The binding site on the flagellar assembly factor FliW posed a problem of fit on an uneven surface. A few hydrophobic side chains on strands lay among loops that mixed aromatic rings, prolines and charges. A helical minibinder of 63 residues had to cover this surface without stranding polar groups away from water. All structures and binding outcomes described here were predicted by a computational model, not measured.

Target sequence: MEIMTRDFGKVNIDESKIFNFPSGLFAFEECRQFALLSPLGDGVYPMWLQSTENVTPCFIVFDPAIIDGAYKITLNSSEKKLLKINDSSNVRCLSIAVVPEDYKKTTVNMKCPIVINSDENLAAQVILPEKYEIRLPIYVDKGAK

Starting binder sequence: MFTKRQRFILKFILFLAKEEIKDEKKRKKLYRNLKHFLENWEGVEGVDEKFLEKLVEEYEKEF

A model of the two together, with the target as the first chain:
């Protein structure tokens, strides 16, 4: 599939990188299909979650499990049904980043991740019951790496 | 010529890949991936490996 992207112009995307969002995203409930762009290489974060329907919205996303090795999600029955998740499902998460002009001040939303059923290419944004930061800094000035 | 947005995206990507750019094999793989994504930028032609290498060298000084 060939799509127009916010940050990379026209890009050819493999169908396996296209995900259906039955409920869209928060504030973008009518945007029901997104592609994951991997300019740093396959499986390398960050990625760009790009609407296939319009040039915007587009989100820069990180893997919360890499950011927090103890990251755990709890999905309710409604969320599991929406995503067709069962005990054998391959589930991954994406955390949406806010990347300011001073990119060293990037934060990620660990509280409201995108949850993906990788087997079904189904995704939804959820609000976790666990206590996580909505704006977690991932780069700290000179003091942390 | 890159727009302000395009330059920001490049700077951000190189910052993120700062450890990879220290290894020759990983750096070359990064350049190939970046070229693939950048070759269709509107209003920009002739992005080549030499230009990307120069950008990497400039930003390595900042890391």

At the start, the binder's first helix stretched from target Asp7 across Trp48 to Tyr103 and Tyr139, while its second lay against target Phe8, Pro39 and Leu40. Each round made one or more replacements in the reference, meaning the best binder so far.

## Round 1: Phe15Leu

Phe15Leu replaced a first-helix ring that rested against target Tyr103, Lys104 and Tyr139. The variant scored below the reference and could not be placed reliably on the target. Leucine may have fitted this patch less well than the flat ring.

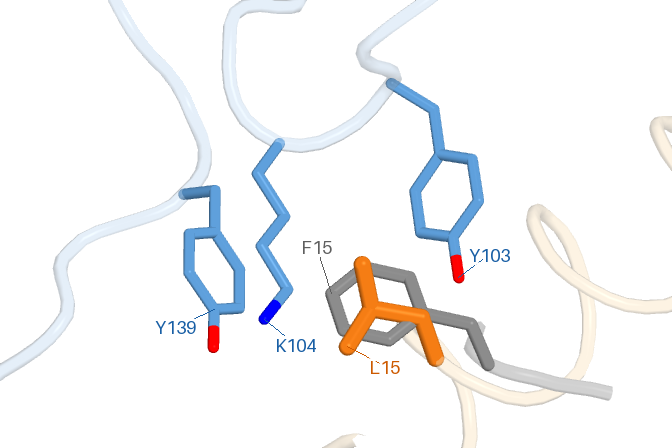
Binder Phe15Leu beside target Tyr103, Lys104 and Tyr139, with the old side chain gray, the new one orange and the target residues blue. Dashes in these pictures mark polar contacts in a single prediction; the description keeps to bonds found in a majority of the models.

## Round 2: Arg7Glu

Arg7Glu reversed the charge of a first-helix residue with no lasting target contact. Predicted binding was essentially unchanged, and the reference stayed. Glutamate also found no steady partner, which probably explained the indifference, although binder Asn33 gained packing and a backbone hydrogen bond at target Leu40.

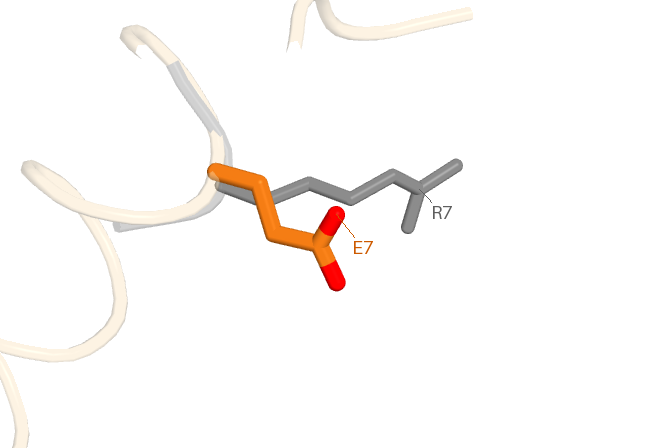
Binder Arg7Glu, with no target residue near enough to draw.

## Round 3: Phe8Gln, Ile13Leu and Phe37His

In the first helix, Phe8Gln replaced a ring touching target Val99, Glu101 and Tyr103, and Ile13Leu altered a contact with target Phe8, Pro39, Leu40 and Trp48. In the second, Phe37His changed a ring lying against target Phe8, Val11 and Leu37 through Pro39.

The combination scored far below the reference, with no dependable binding geometry. Putting polar groups into hydrophobic contacts was a plausible cause, but the individual effects were not separated.

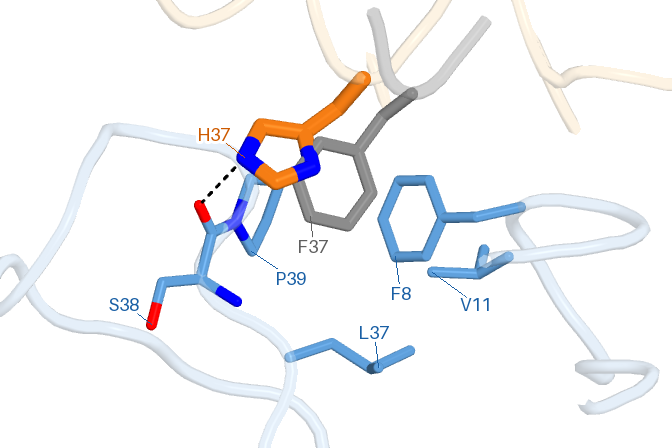
Binder Phe37His with target Phe8, Val11, Leu37, Ser38 and Pro39.

## Round 4: Leu30Asn, Trp41Phe and Phe63Tyr

Leu30Asn and Trp41Phe changed the second helix, where the leucine touched target Leu40 and the tryptophan met target Phe8 and hydrogen-bonded to the Asp7 backbone. Phe63Tyr changed the terminal residue, which grazed target Tyr103.

Together they were predicted to weaken binding, and the binder's placement became uncertain. No single replacement could be blamed.

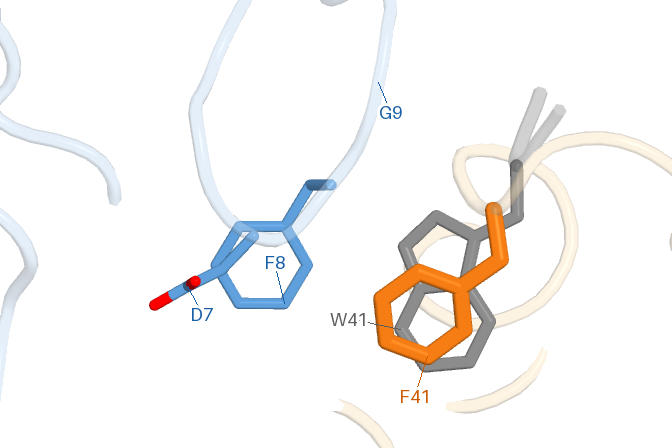
Binder Trp41Phe, with the variant laid onto the earlier pose, near target Asp7, Phe8 and Gly9.

## Round 5: Arg5Met

Arg5Met removed a first-helix charge that formed a salt bridge with target Asp7 but also lay near the like charge of target Arg6. This design scored below the reference and lacked a well-defined pose. The salt bridge was probably worth more than the neighboring repulsion cost.

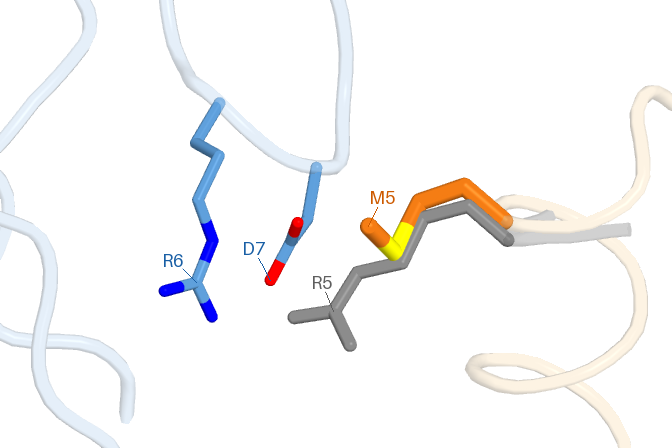
Binder Arg5Met beside target Arg6 and Asp7.

## Round 6: Leu30Phe

Leu30Phe enlarged a second-helix side chain resting on target Leu40. It scored about level with the reference and was not retained. The ring kept the same partner, and binder Asn33 gained a hydrogen bond to the backbone of target Pro39. Either hydrophobic side chain apparently sufficed.

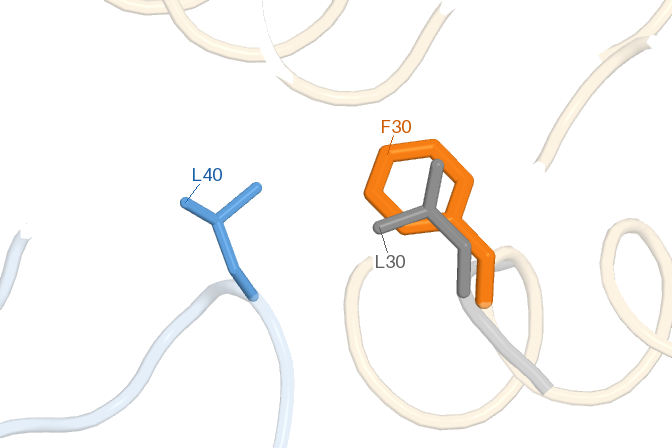
Binder Leu30Phe next to target Leu40.

## Round 7: Trp41Phe

Trp41Phe, now alone, replaced the indole that touched target Phe8 and hydrogen-bonded to the backbone of target Asp7. It was predicted to strengthen binding and became the reference.

Phenylalanine kept the ring contact but lost the hydrogen bond, and the binder shifted. Binder Phe12 reached target Phe62 and Thr106, binder Ile13 traded target Trp48 for Pro46, and some other packing lapsed. The smaller ring may have allowed better overall seating. The loss in round 4 therefore seemed to involve the accompanying replacements.

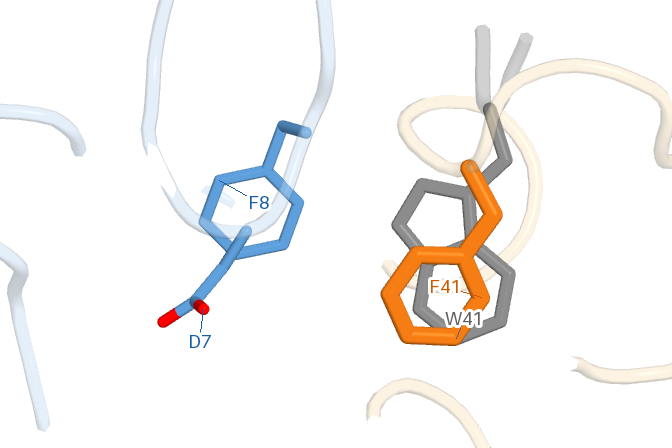
Binder Trp41Phe, with the old binder laid onto the new pose, beside target Asp7 and Phe8.

## Round 8: Asn33His

Asn33His exchanged a second-helix amide, in contact with target Leu40, for an imidazole. The variant scored far below the reference, and no trustworthy pose emerged. The larger group may have been hard to accommodate alongside the binder's existing neighboring side chains.

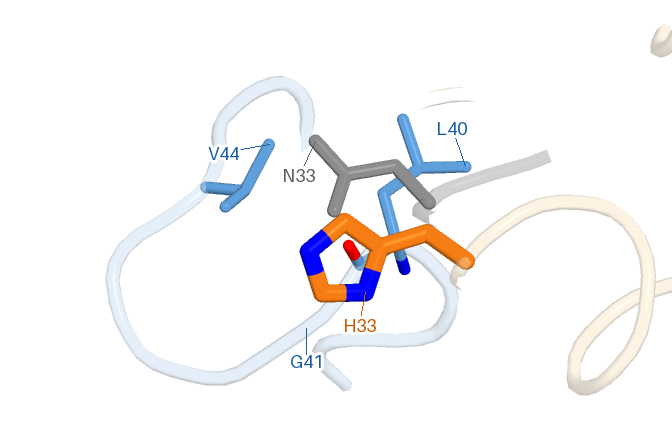
Binder Asn33His with target Leu40, Gly41 and Val44.

## Round 9: Phe8Val

Phe8Val shortened a first-helix side chain spanning target Val99, Pro100, Glu101 and Tyr103. Predicted binding weakened. Valine reached only target Glu101, and binder Phe12 lost target Ile60. A new salt bridge from binder Lys4 to target Glu101 apparently could not make up for the lost packing.

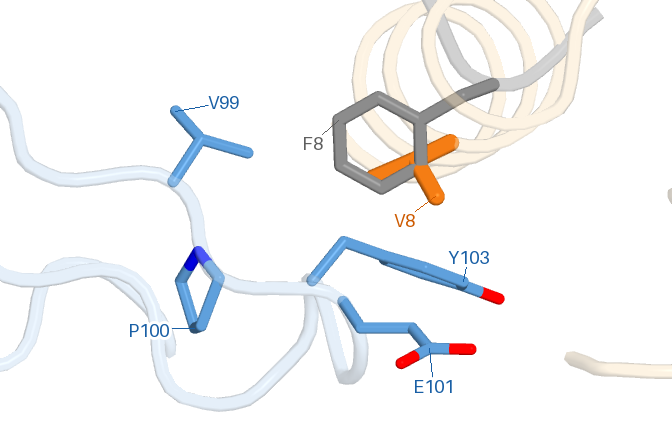
Binder Phe8Val with target Val99, Pro100, Glu101 and Tyr103.

## Round 10: Phe15Thr

Phe15Thr put a small polar residue where the ring had met target Tyr103, Lys104 and Tyr139. The result scored below the reference. Threonine touched both tyrosines and hydrogen-bonded to target Tyr103, but binder Asn40 lost its hold on target Pro39. Threonine's branched shape, which suits helices poorly, may have mattered more than its size.

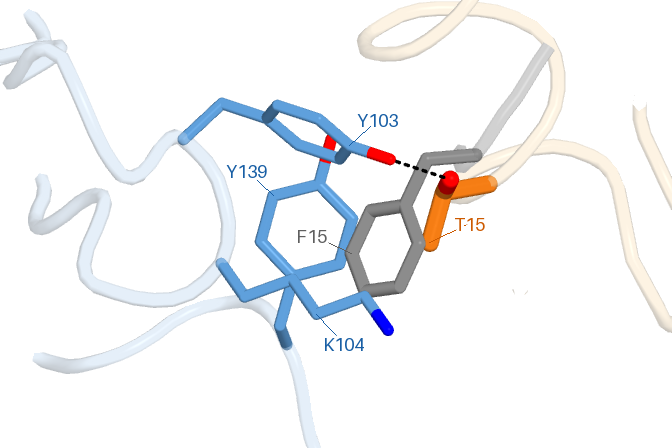
Binder Phe15Thr beside target Tyr103, Lys104 and Tyr139.

## Round 11: Phe8Trp

Phe8Trp enlarged the binder ring lying against target Val99, Pro100, Glu101 and Tyr103. It was predicted to weaken binding greatly, leaving the pose unresolved. Together with the valine result, this suggested a space closely matched to phenylalanine.

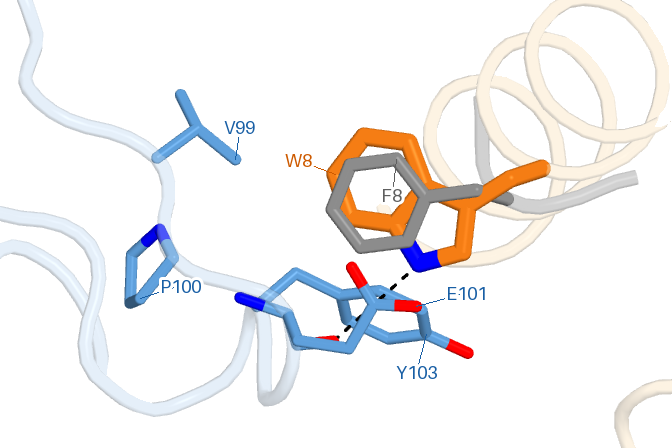
Binder Phe8Trp with target Val99, Pro100, Glu101 and Tyr103.

## Round 12: Ile13Leu, Phe15Leu and Phe41Lys

Ile13Leu altered a contact with target Leu40 and Pro46, Phe15Leu one with target Tyr103, Lys104 and Tyr139, and Phe41Lys one with target Phe8. The variant scored far below the reference.

In a shifted pose, binder Leu13 met target Pro39, Leu40 and Trp48, binder Leu15 kept only target Tyr103, and the lysine lay against target Phe8. Binder Phe12 lost target Phe62 and Thr106. Poorer seating of that ring may have contributed, though the responsible replacement was unclear.

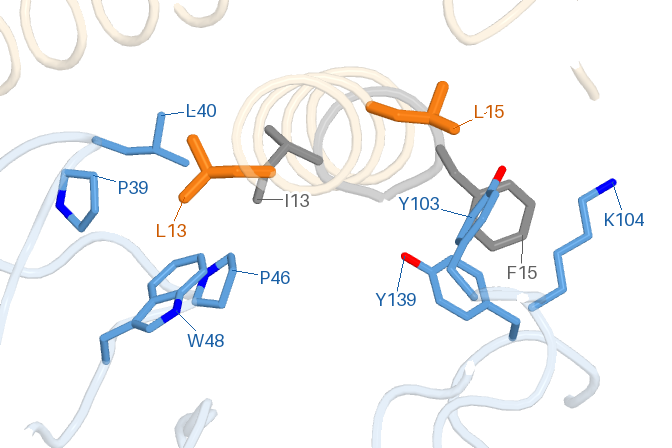
Binder Ile13Leu and Phe15Leu with target Pro39, Leu40, Pro46, Trp48, Tyr103, Lys104 and Tyr139.

## Round 13: Phe12Asp, Glu20Asp and Phe41His

Phe12Asp replaced the first-helix ring set among target Ile60, Phe62, Val99, Tyr103 and Thr106. Glu20Asp shortened a residue without a steady partner, and Phe41His changed the ring against target Phe8.

Binding was predicted to weaken sharply, and the complex could not be modelled with confidence. Burying a carboxylate in a largely hydrophobic pocket was the likeliest cost, although it was not tested alone.

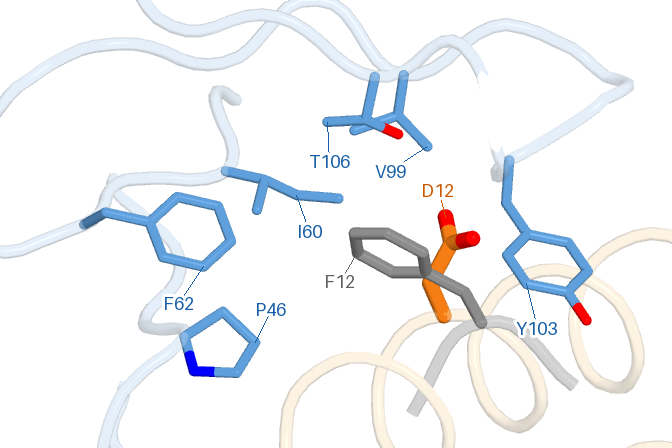
Binder Phe12Asp with target Pro46, Ile60, Phe62, Val99, Tyr103 and Thr106.

## Round 14: Asn33His, His36Asn and Phe37Leu

Asn33His, His36Asn and Phe37Leu changed one face of the second helix. The asparagine had touched target Leu40, and the histidine had brushed target Pro39 through Gly41. The phenylalanine had contacted target Phe8, Pro39, Leu40 and Trp48, with a hydrogen bond between its backbone and that of Pro39.

This design scored far above the reference and replaced it. Binder His33 met target Leu40 and Val44, while binder Asn36 touched target Leu40 and hydrogen-bonded to its backbone. Binder Leu37 kept the old contacts except target Trp48. Since Asn33His alone had fared badly, its changed neighbors may have made room for it.

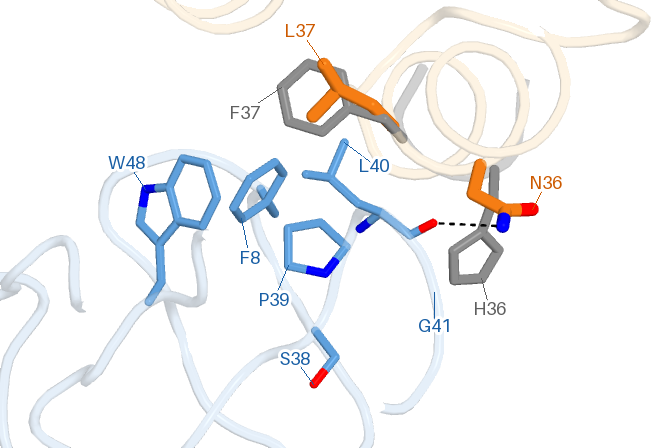
Binder Phe37Leu and His36Asn with target Phe8, Ser38, Pro39, Leu40, Gly41 and Trp48.

## Round 15: Phe63Leu

Phe63Leu replaced the terminal ring that skimmed target Tyr103. The variant scored about the same as the reference and was set aside. Leucine made equally slight contact, suggesting that the ring contributed little.

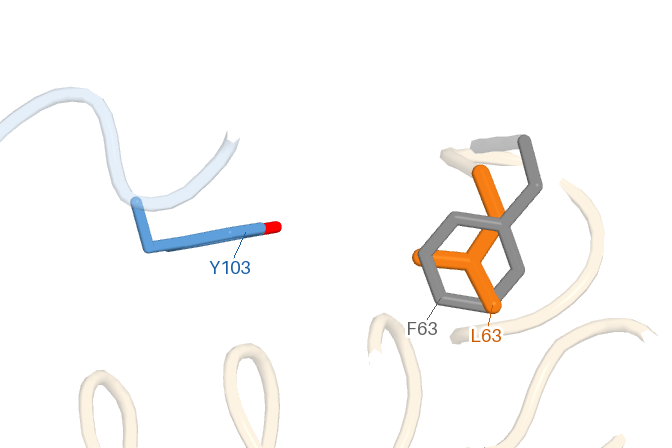
Binder Phe63Leu near target Tyr103.

## Round 16: Ile9Pro

Ile9Pro changed a first-helix residue touching target Asp7 and Trp48. It scored far below the reference. Proline kept both partners and added target Phe8, but binder Arg5 lost its salt bridge and binder Phe12 lost target Thr106. Lacking a backbone amide hydrogen, proline probably distorted the helix carrying these residues.

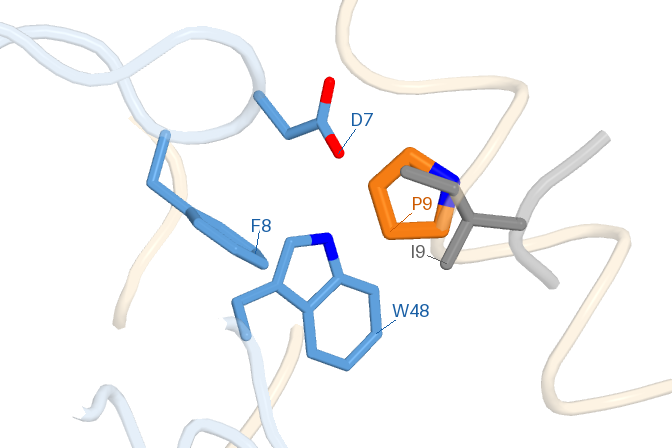
Binder Ile9Pro with target Asp7, Phe8 and Trp48.

## Round 17: Glu42Phe

Glu42Phe replaced a second-helix acid lying against target Gly9. The replacement was predicted to strengthen binding and was carried forward.

The new ring met target Phe8, plausibly covering more of its hydrophobic surface. Binder Phe12 regained target Phe62, and binder Lys18 packed against and hydrogen-bonded to target Tyr139. These gains apparently outweighed losses that included the hydrogen bond from binder Asn36 to target Leu40.

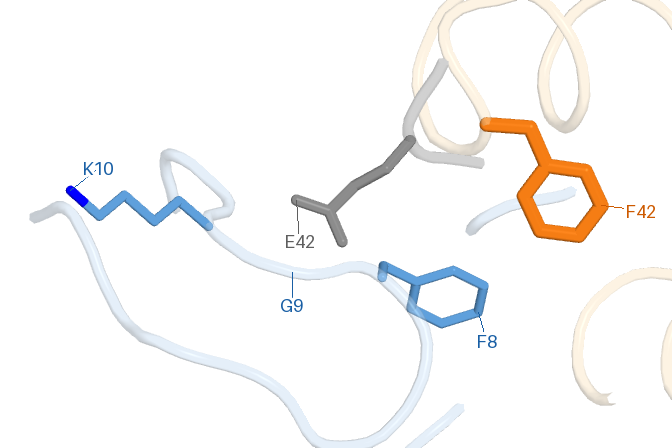
Binder Glu42Phe beside target Phe8, Gly9 and Lys10.

## Round 18: Phe15Tyr, Leu37Phe and Phe41Tyr

Phe15Tyr added a hydroxyl to the ring facing target Tyr103, Lys104 and Tyr139, and Phe41Tyr did likewise against target Phe8, Val11, Ser38 and Pro39. Leu37Phe enlarged the residue on target Pro39 and Leu40.

The set scored below the reference. Binder Phe37 added target Phe8, but binder Tyr41 lost target Ser38, and neither Tyr15 nor Lys18 of the binder held target Tyr139. Added bulk may have disturbed the fit, though no replacement was isolated.

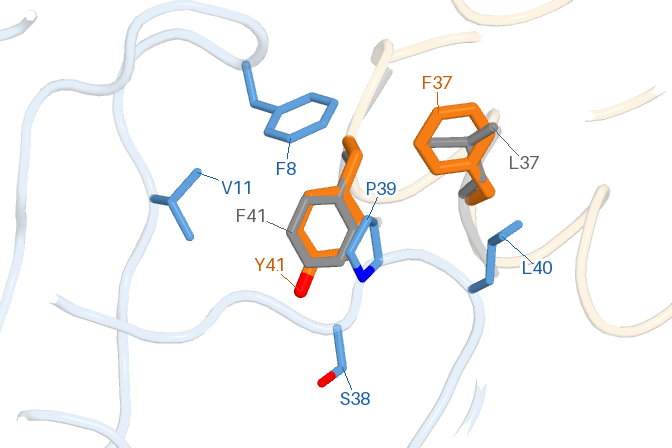
Binder Phe41Tyr and Leu37Phe with target Phe8, Val11, Ser38, Pro39 and Leu40.

## Round 19: Phe15Ala

Phe15Ala cut the side chain on target Tyr103, Lys104 and Tyr139 back to a methyl group. Predicted binding hardly changed, and the reference stood.

Alanine still touched both tyrosines, while binder Phe12 and Leu16 took up contact with target Tyr139 as binder Lys18 let go. The ring was thus dispensable in this design. Repacking and alanine's preference for helices may have compensated, though leucine and threonine had been tested in earlier backgrounds.

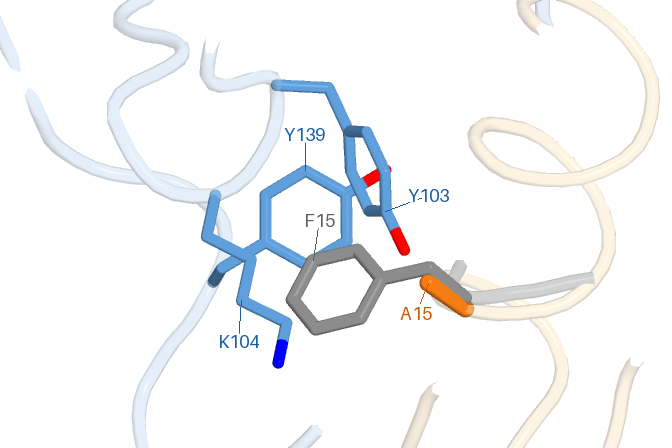
Binder Phe15Ala beside target Tyr103, Lys104 and Tyr139.

## What the predictions favored

The best design came from round 17 and scored far above the start. It carried Asn33His, His36Asn, Phe37Leu, Trp41Phe and Glu42Phe, and its interface was predicted with confidence.

Final binder sequence: MFTKRQRFILKFILFLAKEEIKDEKKRKKLYRHLKNLLENFFGVEGVDEKFLEKLVEEYEKEF

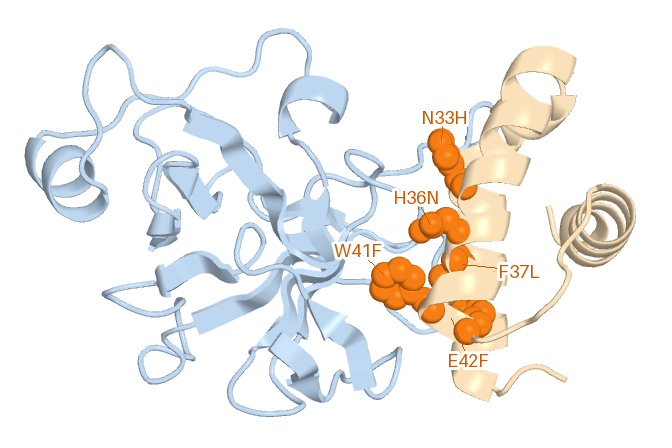
The whole final complex, with the target pale blue, the binder pale orange and side chains that differ from the start as orange spheres.

On the binder's first helix, the predictions favored Phe12 in the pocket around target Ile60, Phe62 and Val99, phenylalanine at position 8 against the loop bearing target Tyr103, and Arg5 paired with target Asp7. Binder Ile9, Ile13 and Leu16 supplied further packing. Position 15 accepted phenylalanine or, in the final background, alanine, whereas leucine and threonine had scored lower.

On the second helix, they favored binder Phe41 and Phe42 around target Phe8, with binder His33, Asn36 and Leu37 taken as a set. That set offered packing and backbone hydrogen bonds to the target loop containing Pro39 and Leu40.

The changes to avoid in the binder were proline at position 9, loss of the charge at 5, valine or tryptophan at 8, and histidine at 33 without its accompanying replacements. Polar or charged residues at 12, 37 and 41 also appeared unfavorable, although that evidence came only from combined replacements.